# Mutating a minibinder against an Npun_F0494 family protein

The target was an Npun_F0494 family protein from Anthocerotibacteraceae: MTSLESAIQVRALRALRCVTVTDQALACMVKASIPLADFVGERGQGLGYSRRPVSQLSAEDDLMWLIRVGVLRREVDGQGITDRFRLTPLGLKIYNGLDRTPAHPLEQGYDWLLRRLPY

The starting binder was a 91-residue helical miniprotein: MSLYERYKSLLRRLARGEGSEVLIEELMHNYAYEILSSFSKEELEEIIRRYSKREARRLAEQFYIYADYDKDGKNEGVRNLLEALEERVEE

Predicted structure:
């Protein structure tokens, strides 16, 4: 594995440890897409896709961050880009090797800062 | 314009940040991978030599994210492209 590939994977793994999106949601997204609404509020927690009830804006922020780091993509159908999310090939690779250890607070702060920086 | 020239043009556009779902789909599917595999590694290195390091990094990231290049050892073209891009980034 090259230094570039390693850096991309480290960034993606760190992001996955810092978002509310669960391993159960990732497992579902191996074969299917999940709509934004299923990550939100009591519904998202109840379905097991979000670790806690979060607002729509918070869920969108987490999901868009996972898209930016390359773990997720929006599903595309005959109508265009949908409000549904699916794993990328990178996301699948990382999911198979995912370390479920909770992120350290310093790591969480670093990830939050990176979300705010331009790419 | 030949399929090879079209493919080269689309690679450069993606490298420059003209990303879109359509552009990724045009470059990263079974038929597109056959076109990519028809380039030798030397040809890819020559193409990539003209890129900036930033362009090479962007293109490599897109292929690492979206290409299903390593399943069951297929798609030598994606591998050769990524090797050329990484060499360019590390210069």

At the starting site, binder helix 5 laid R57, E61 and Y64 against the target helix bearing L4, E5 and I8. Binder I65 rested on target G70 and T88 and shared a backbone hydrogen bond with L90. From binder helix 2, E21 met target I81 and E25 formed a salt bridge with target R73, while E86 in helix 7 reached target T2.

All structures and outcomes here were computed, and none was measured. Each variant was built from, and compared with, the best design so far, called the incumbent.

## 1. L23N

L23N was a probable impairment to binding. Neither leucine nor asparagine at this helix 2 position kept contact with the target. Binder E61 gained packing and a hydrogen bond with target Y119, so the contacts did not explain the decline.

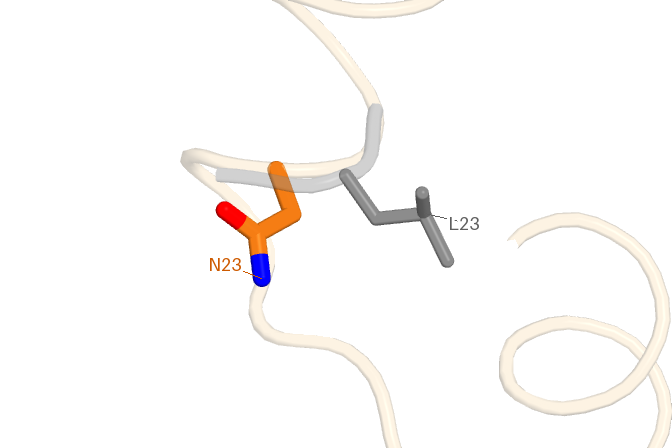
L23N, with the old side chain gray and the new one orange; target residues, blue in close-ups, were too distant to draw. Throughout, dashed lines are the polar contacts of just the one model drawn; some don't hold up in repeat predictions, and the text doesn't count them.

## 2. M28F

The M28F variant's predicted grip was tighter than before. Position 28, in helix 2, had no lasting target contact with either side chain. However, binder E21 gained a backbone hydrogen bond to target R73 and contact with R74, and binder I24 settled against R73. The phenyl ring may have helped position the helix. This variant became the incumbent.

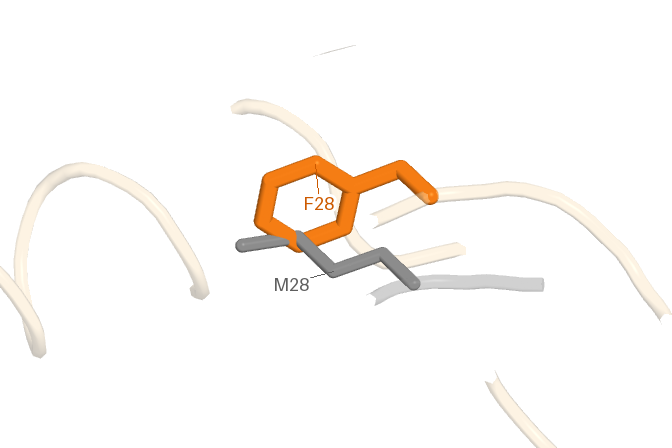
M28F, with no target residue near enough to draw.

## 3. Y64A

Introduced into the binder, Y64A severely compromised the computed affinity. The helix 5 tyrosine had covered target L4, E5 and I8 and hydrogen-bonded to T2. With alanine, the binder could not be placed reliably on the target, presumably because a methyl group could replace neither the broad ring nor its hydroxyl.

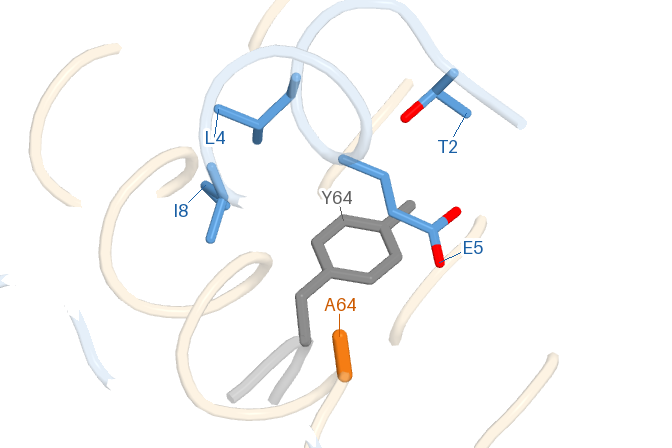
Y64A, laid onto the earlier design's pose, with target T2, L4, E5 and I8.

## 4. E86D

E86D probably impaired binding. The helix 7 glutamate had hydrogen-bonded to target T2 and lain against T2 and L4, whereas aspartate only grazed T2. Target R73 also lost its backbone hydrogen bond with binder E21 and its contact with I24. Since the charge was unchanged, shorter reach was the likely cause.

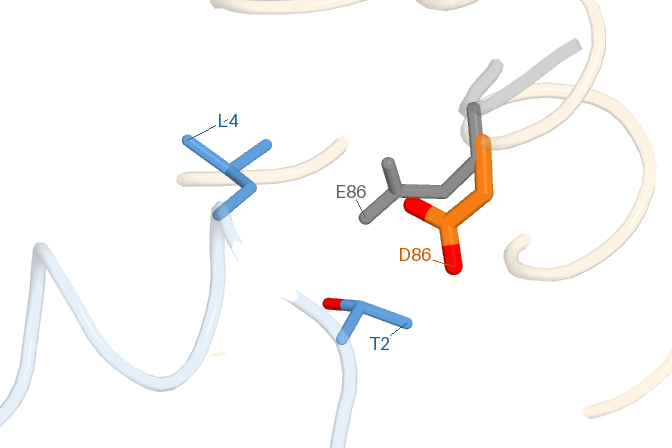
E86D beside target T2 and L4.

## 5. V22L and Y66H

With V22L and Y66H, the modelled grip was tighter. In helix 2, valine had only brushed target V76, while the longer leucine rested on I81, a suitable hydrophobic partner. In helix 5, tyrosine had leaned on target R73 and T88, while histidine merely skimmed them and P89. Either mutation could have supplied the benefit, and both joined M28F in the incumbent.

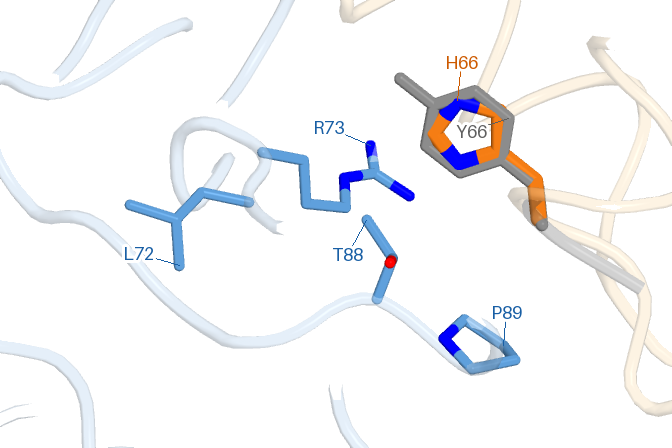
Y66H among target L72, R73, T88 and P89.

## 6. E21W

E21W lowered the expected affinity. The helix 2 glutamate had held target R73 through a salt bridge and a backbone hydrogen bond, while touching R74 and I81. Tryptophan lay against target V76, G80 and I81 instead, and binder I24 left R73. The new packing apparently could not repay the lost polar bonds.

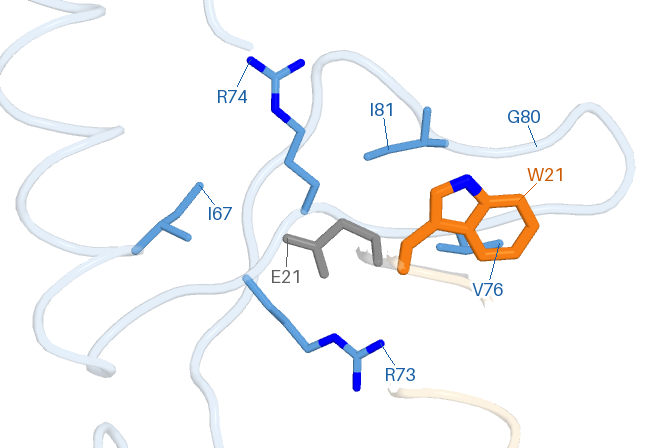
E21W with target R73, R74, V76, G80 and I81.

## 7. E21Y and H66Y

E21Y with H66Y was a probable impairment, and a large one. Y21 contacted target R73 and V76 but made neither of glutamate's polar bonds, and binder I24 lost R73. Restoring Y66 recovered packing against target R73 and T88 without rescuing the variant. The two mutations' shares of the loss could not be separated.

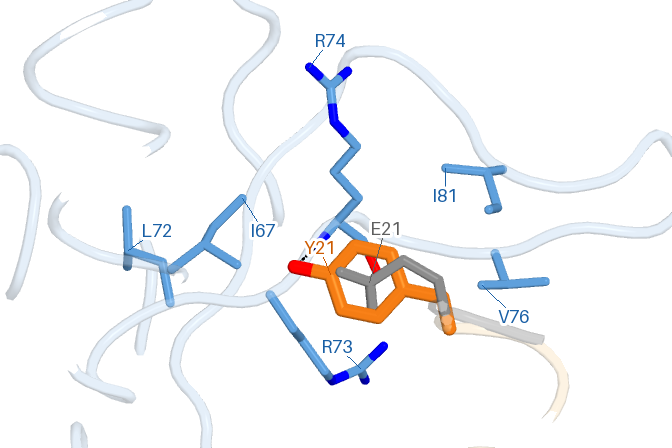
E21Y with target R73, R74, V76 and I81.

## 8. E21L

The E21L variant's predicted grip was looser than the incumbent's. Leucine fitted against target R74, V76 and I81, but R73 lost the salt bridge, the backbone hydrogen bond and its contact with binder I24. As with tryptophan, hydrophobic contact seemed a poor exchange for an acid beside this arginine.

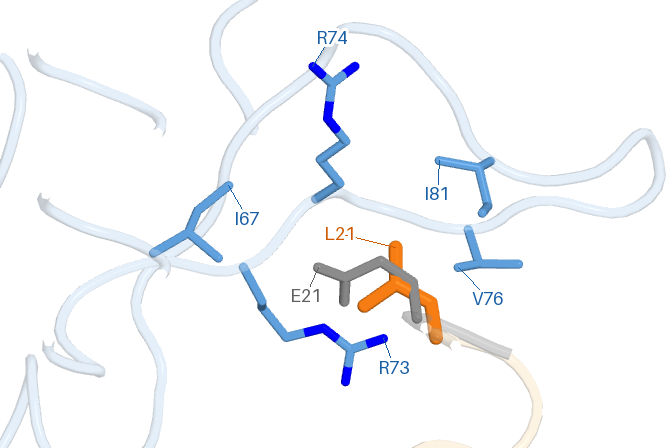
E21L near target R73, R74, V76 and I81.

## 9. E21Y and R54E

Introduced together, E21Y and R54E compromised the computed affinity. Y21 sat on target V76 and I81 without bonding to R73, which again lost binder I24. In helix 5, R54 had hydrogen-bonded to the backbone of target Y119, whereas E54 made no lasting contact. Both mutations removed polar bonds, so either might have contributed.

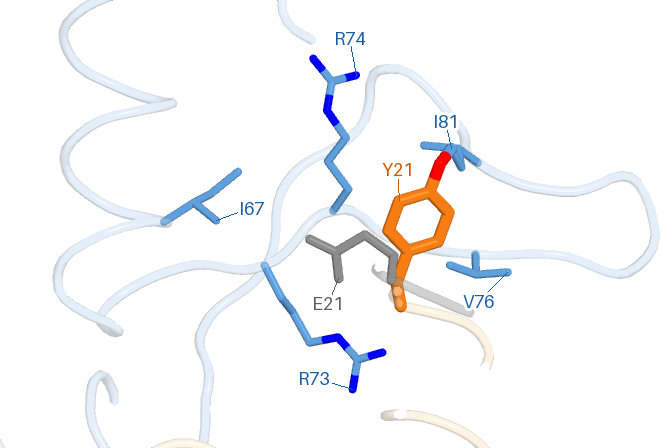
E21Y alongside target R73, R74, V76 and I81.

## 10. E61D and A67F

E61D with A67F probably weakened binding. In helix 5, the shorter aspartate kept contact with target I8 but lost glutamate's salt bridge to R11. Loop position 67 only grazed target P89 with either side chain. Binder D68 gained contact with P89, while E21 lost its backbone hydrogen bond to target R73. The broken salt bridge was a plausible cause, though not an isolated one.

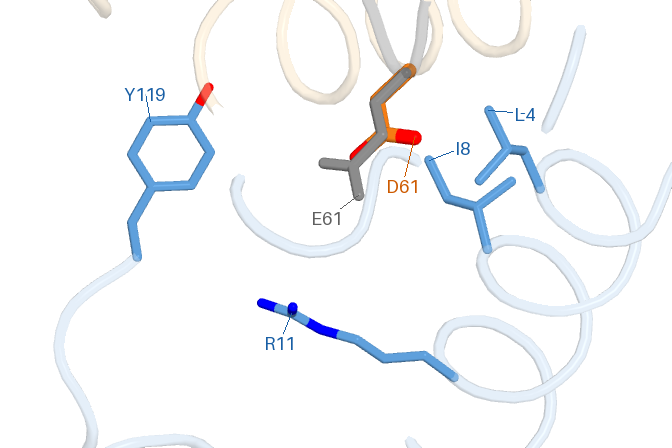
E61D with target L4, I8, R11 and Y119.

## 11. S2D, L23N, Y69H and D72V

With S2D, L23N, Y69H and D72V, the modelled grip was tighter than before. None of these positions, in a loop (2), helix 2 (23) and helix 6 (69 and 72), held the target before or after. Elsewhere, binder L22 gained contact with target V76, and E61 a hydrogen bond to target Y119. Binder I24 lost target R73, and E86 lost target L4.

The benefit appeared indirect and could not be assigned to one mutation. L23N alone had hurt an earlier design despite bringing the same Y119 bond. All four mutations entered the incumbent.

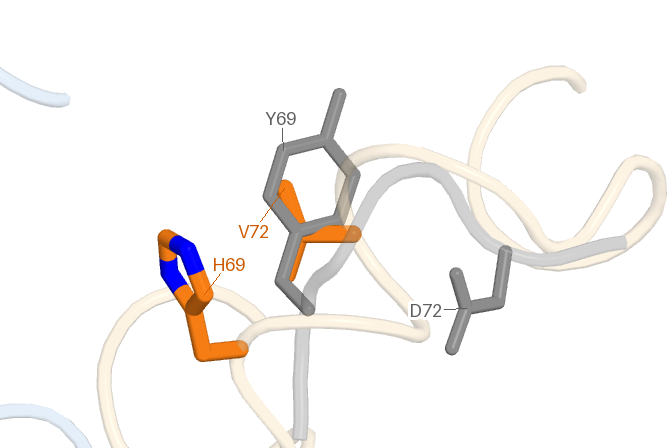
Y69H and D72V, with no target residue near enough to draw.

## 12. E21Y and L22I

E21Y and L22I together sharply reduced the expected affinity. E21 had made a backbone hydrogen bond to target R73 and touched R74 and I81, while L22 had covered V76 and I81. Neither replacement stayed in contact, suggesting that this stretch of helix 2 had lost its footing.

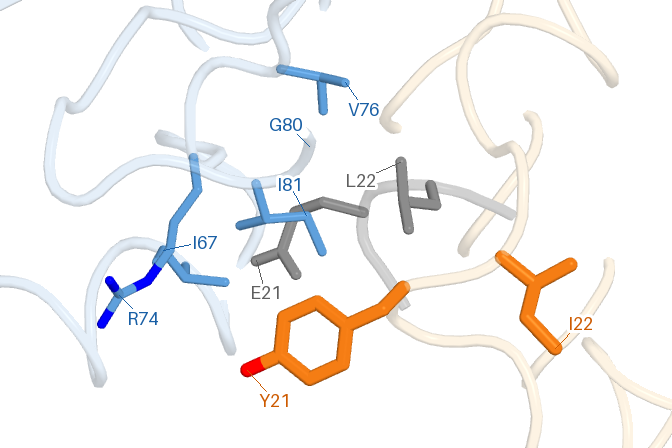
E21Y and L22I with target R74, V76, G80 and I81.

## 13. R57L

R57L was a probable wash for binding. In helix 5, arginine had only brushed target L4, and leucine nestled against it. The pairing was chemically sensible but brought no evident gain, so the incumbent kept R57.

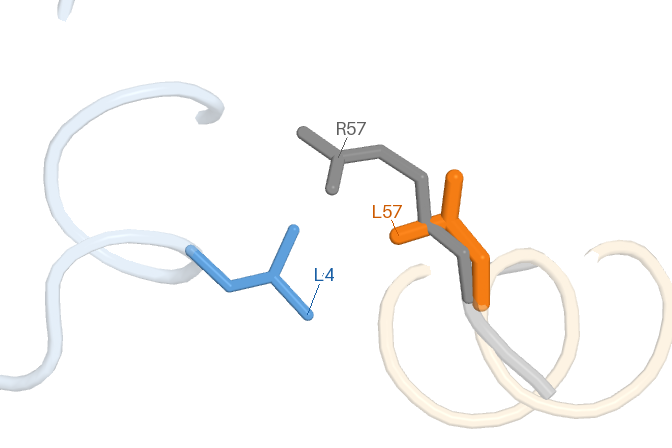
R57L beside target L4.

## 14. R58V

The R58V variant's predicted grip was far looser. This helix 5 arginine had made only glancing contact with target Y119, and valine made none that lasted. So small a contact change did not explain the loss, although β-branched valine may have unsettled the helix.

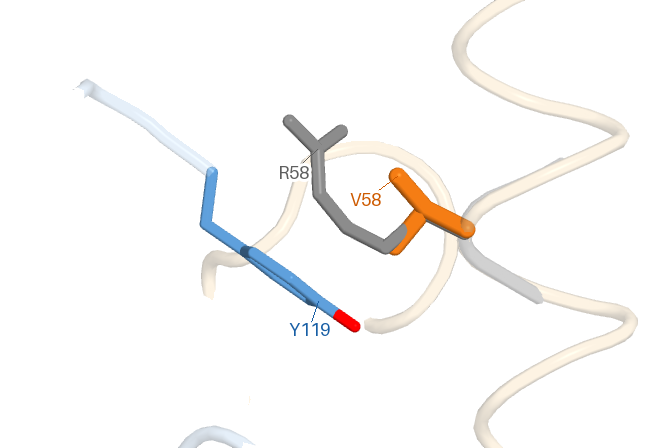
R58V near target Y119.

## 15. R58F

Introduced into the binder, R58F greatly compromised the computed affinity. Phenylalanine also failed to engage the target, and binder E61 lost its hydrogen bond to target Y119. Branching could not account for both results at position 58. Arginine's charge or long polar side chain more likely supported this part of the interface.

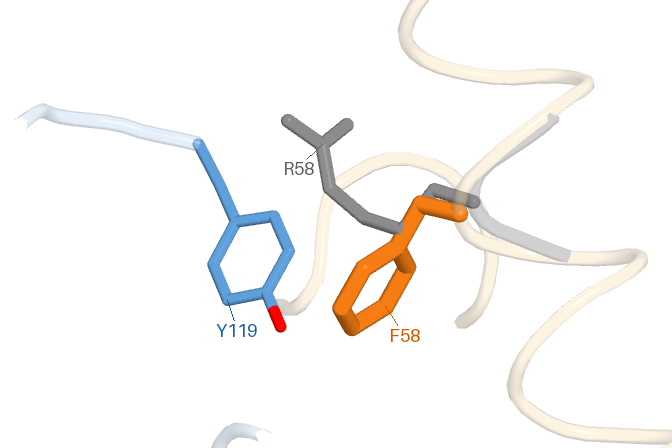
R58F near target Y119.

## 16. A60R and E61R

A60R with E61R was predicted to impair binding severely. In helix 5, R60 pressed on target L4, which alanine had scarcely reached. R61 touched target L4 and I8, but lost glutamate's contacts with Y119 and put a positive charge beside R11, its former salt-bridge partner. Hydrogen bonds from binder R54 to target Y119, and from Y64 and E86 to target T2, also disappeared. Repulsion was a likely contributor, though A60R could have shared the blame.

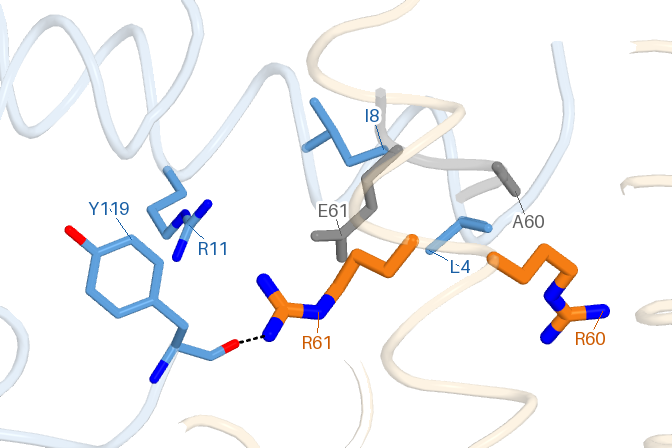
E61R and A60R with target L4, I8, R11 and Y119.

## What this target wanted from a binder

The best design was variant 11, carrying S2D, V22L, L23N, M28F, Y66H, Y69H and D72V. It had a confidently modelled interface and was predicted to bind far better than the starting design.

Its sequence was: MDLYERYKSLLRRLARGEGSELNIEELFHNYAYEILSSFSKEELEEIIRRYSKREARRLAEQFYIHADHDKVGKNEGVRNLLEALEERVEE

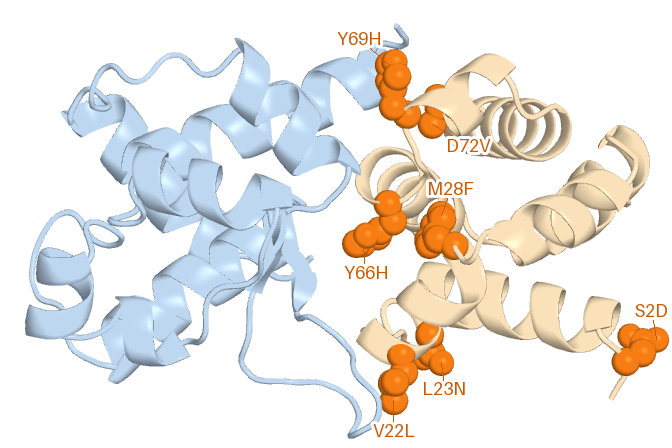
The final complex, with the target pale blue, the binder pale orange and side chains changed from the start as orange spheres.

On binder helix 5, the predictions favored tyrosine at 64 to cover target L4, E5 and I8, and glutamate at 61 to reach target R11 and Y119. They favored arginine at 58 despite its faint contact, and perhaps at 54, although 54 and 61 were changed only alongside other positions. In helix 7, they preferred the longer acid, E86, opposite target T2.

On helix 2, they favored glutamate at 21 beside target R73 and phenylalanine at 28, away from direct contact. Leucine at 22, introduced together with H66, covered target V76 and I81. Binder E25 and I65 kept their starting contacts but were never varied.

The predictions argued against shortening the interface acids, removing the ring at 64, placing hydrophobic or aromatic residues at 21 or 58, and, less certainly, bringing positive charge close to target R11.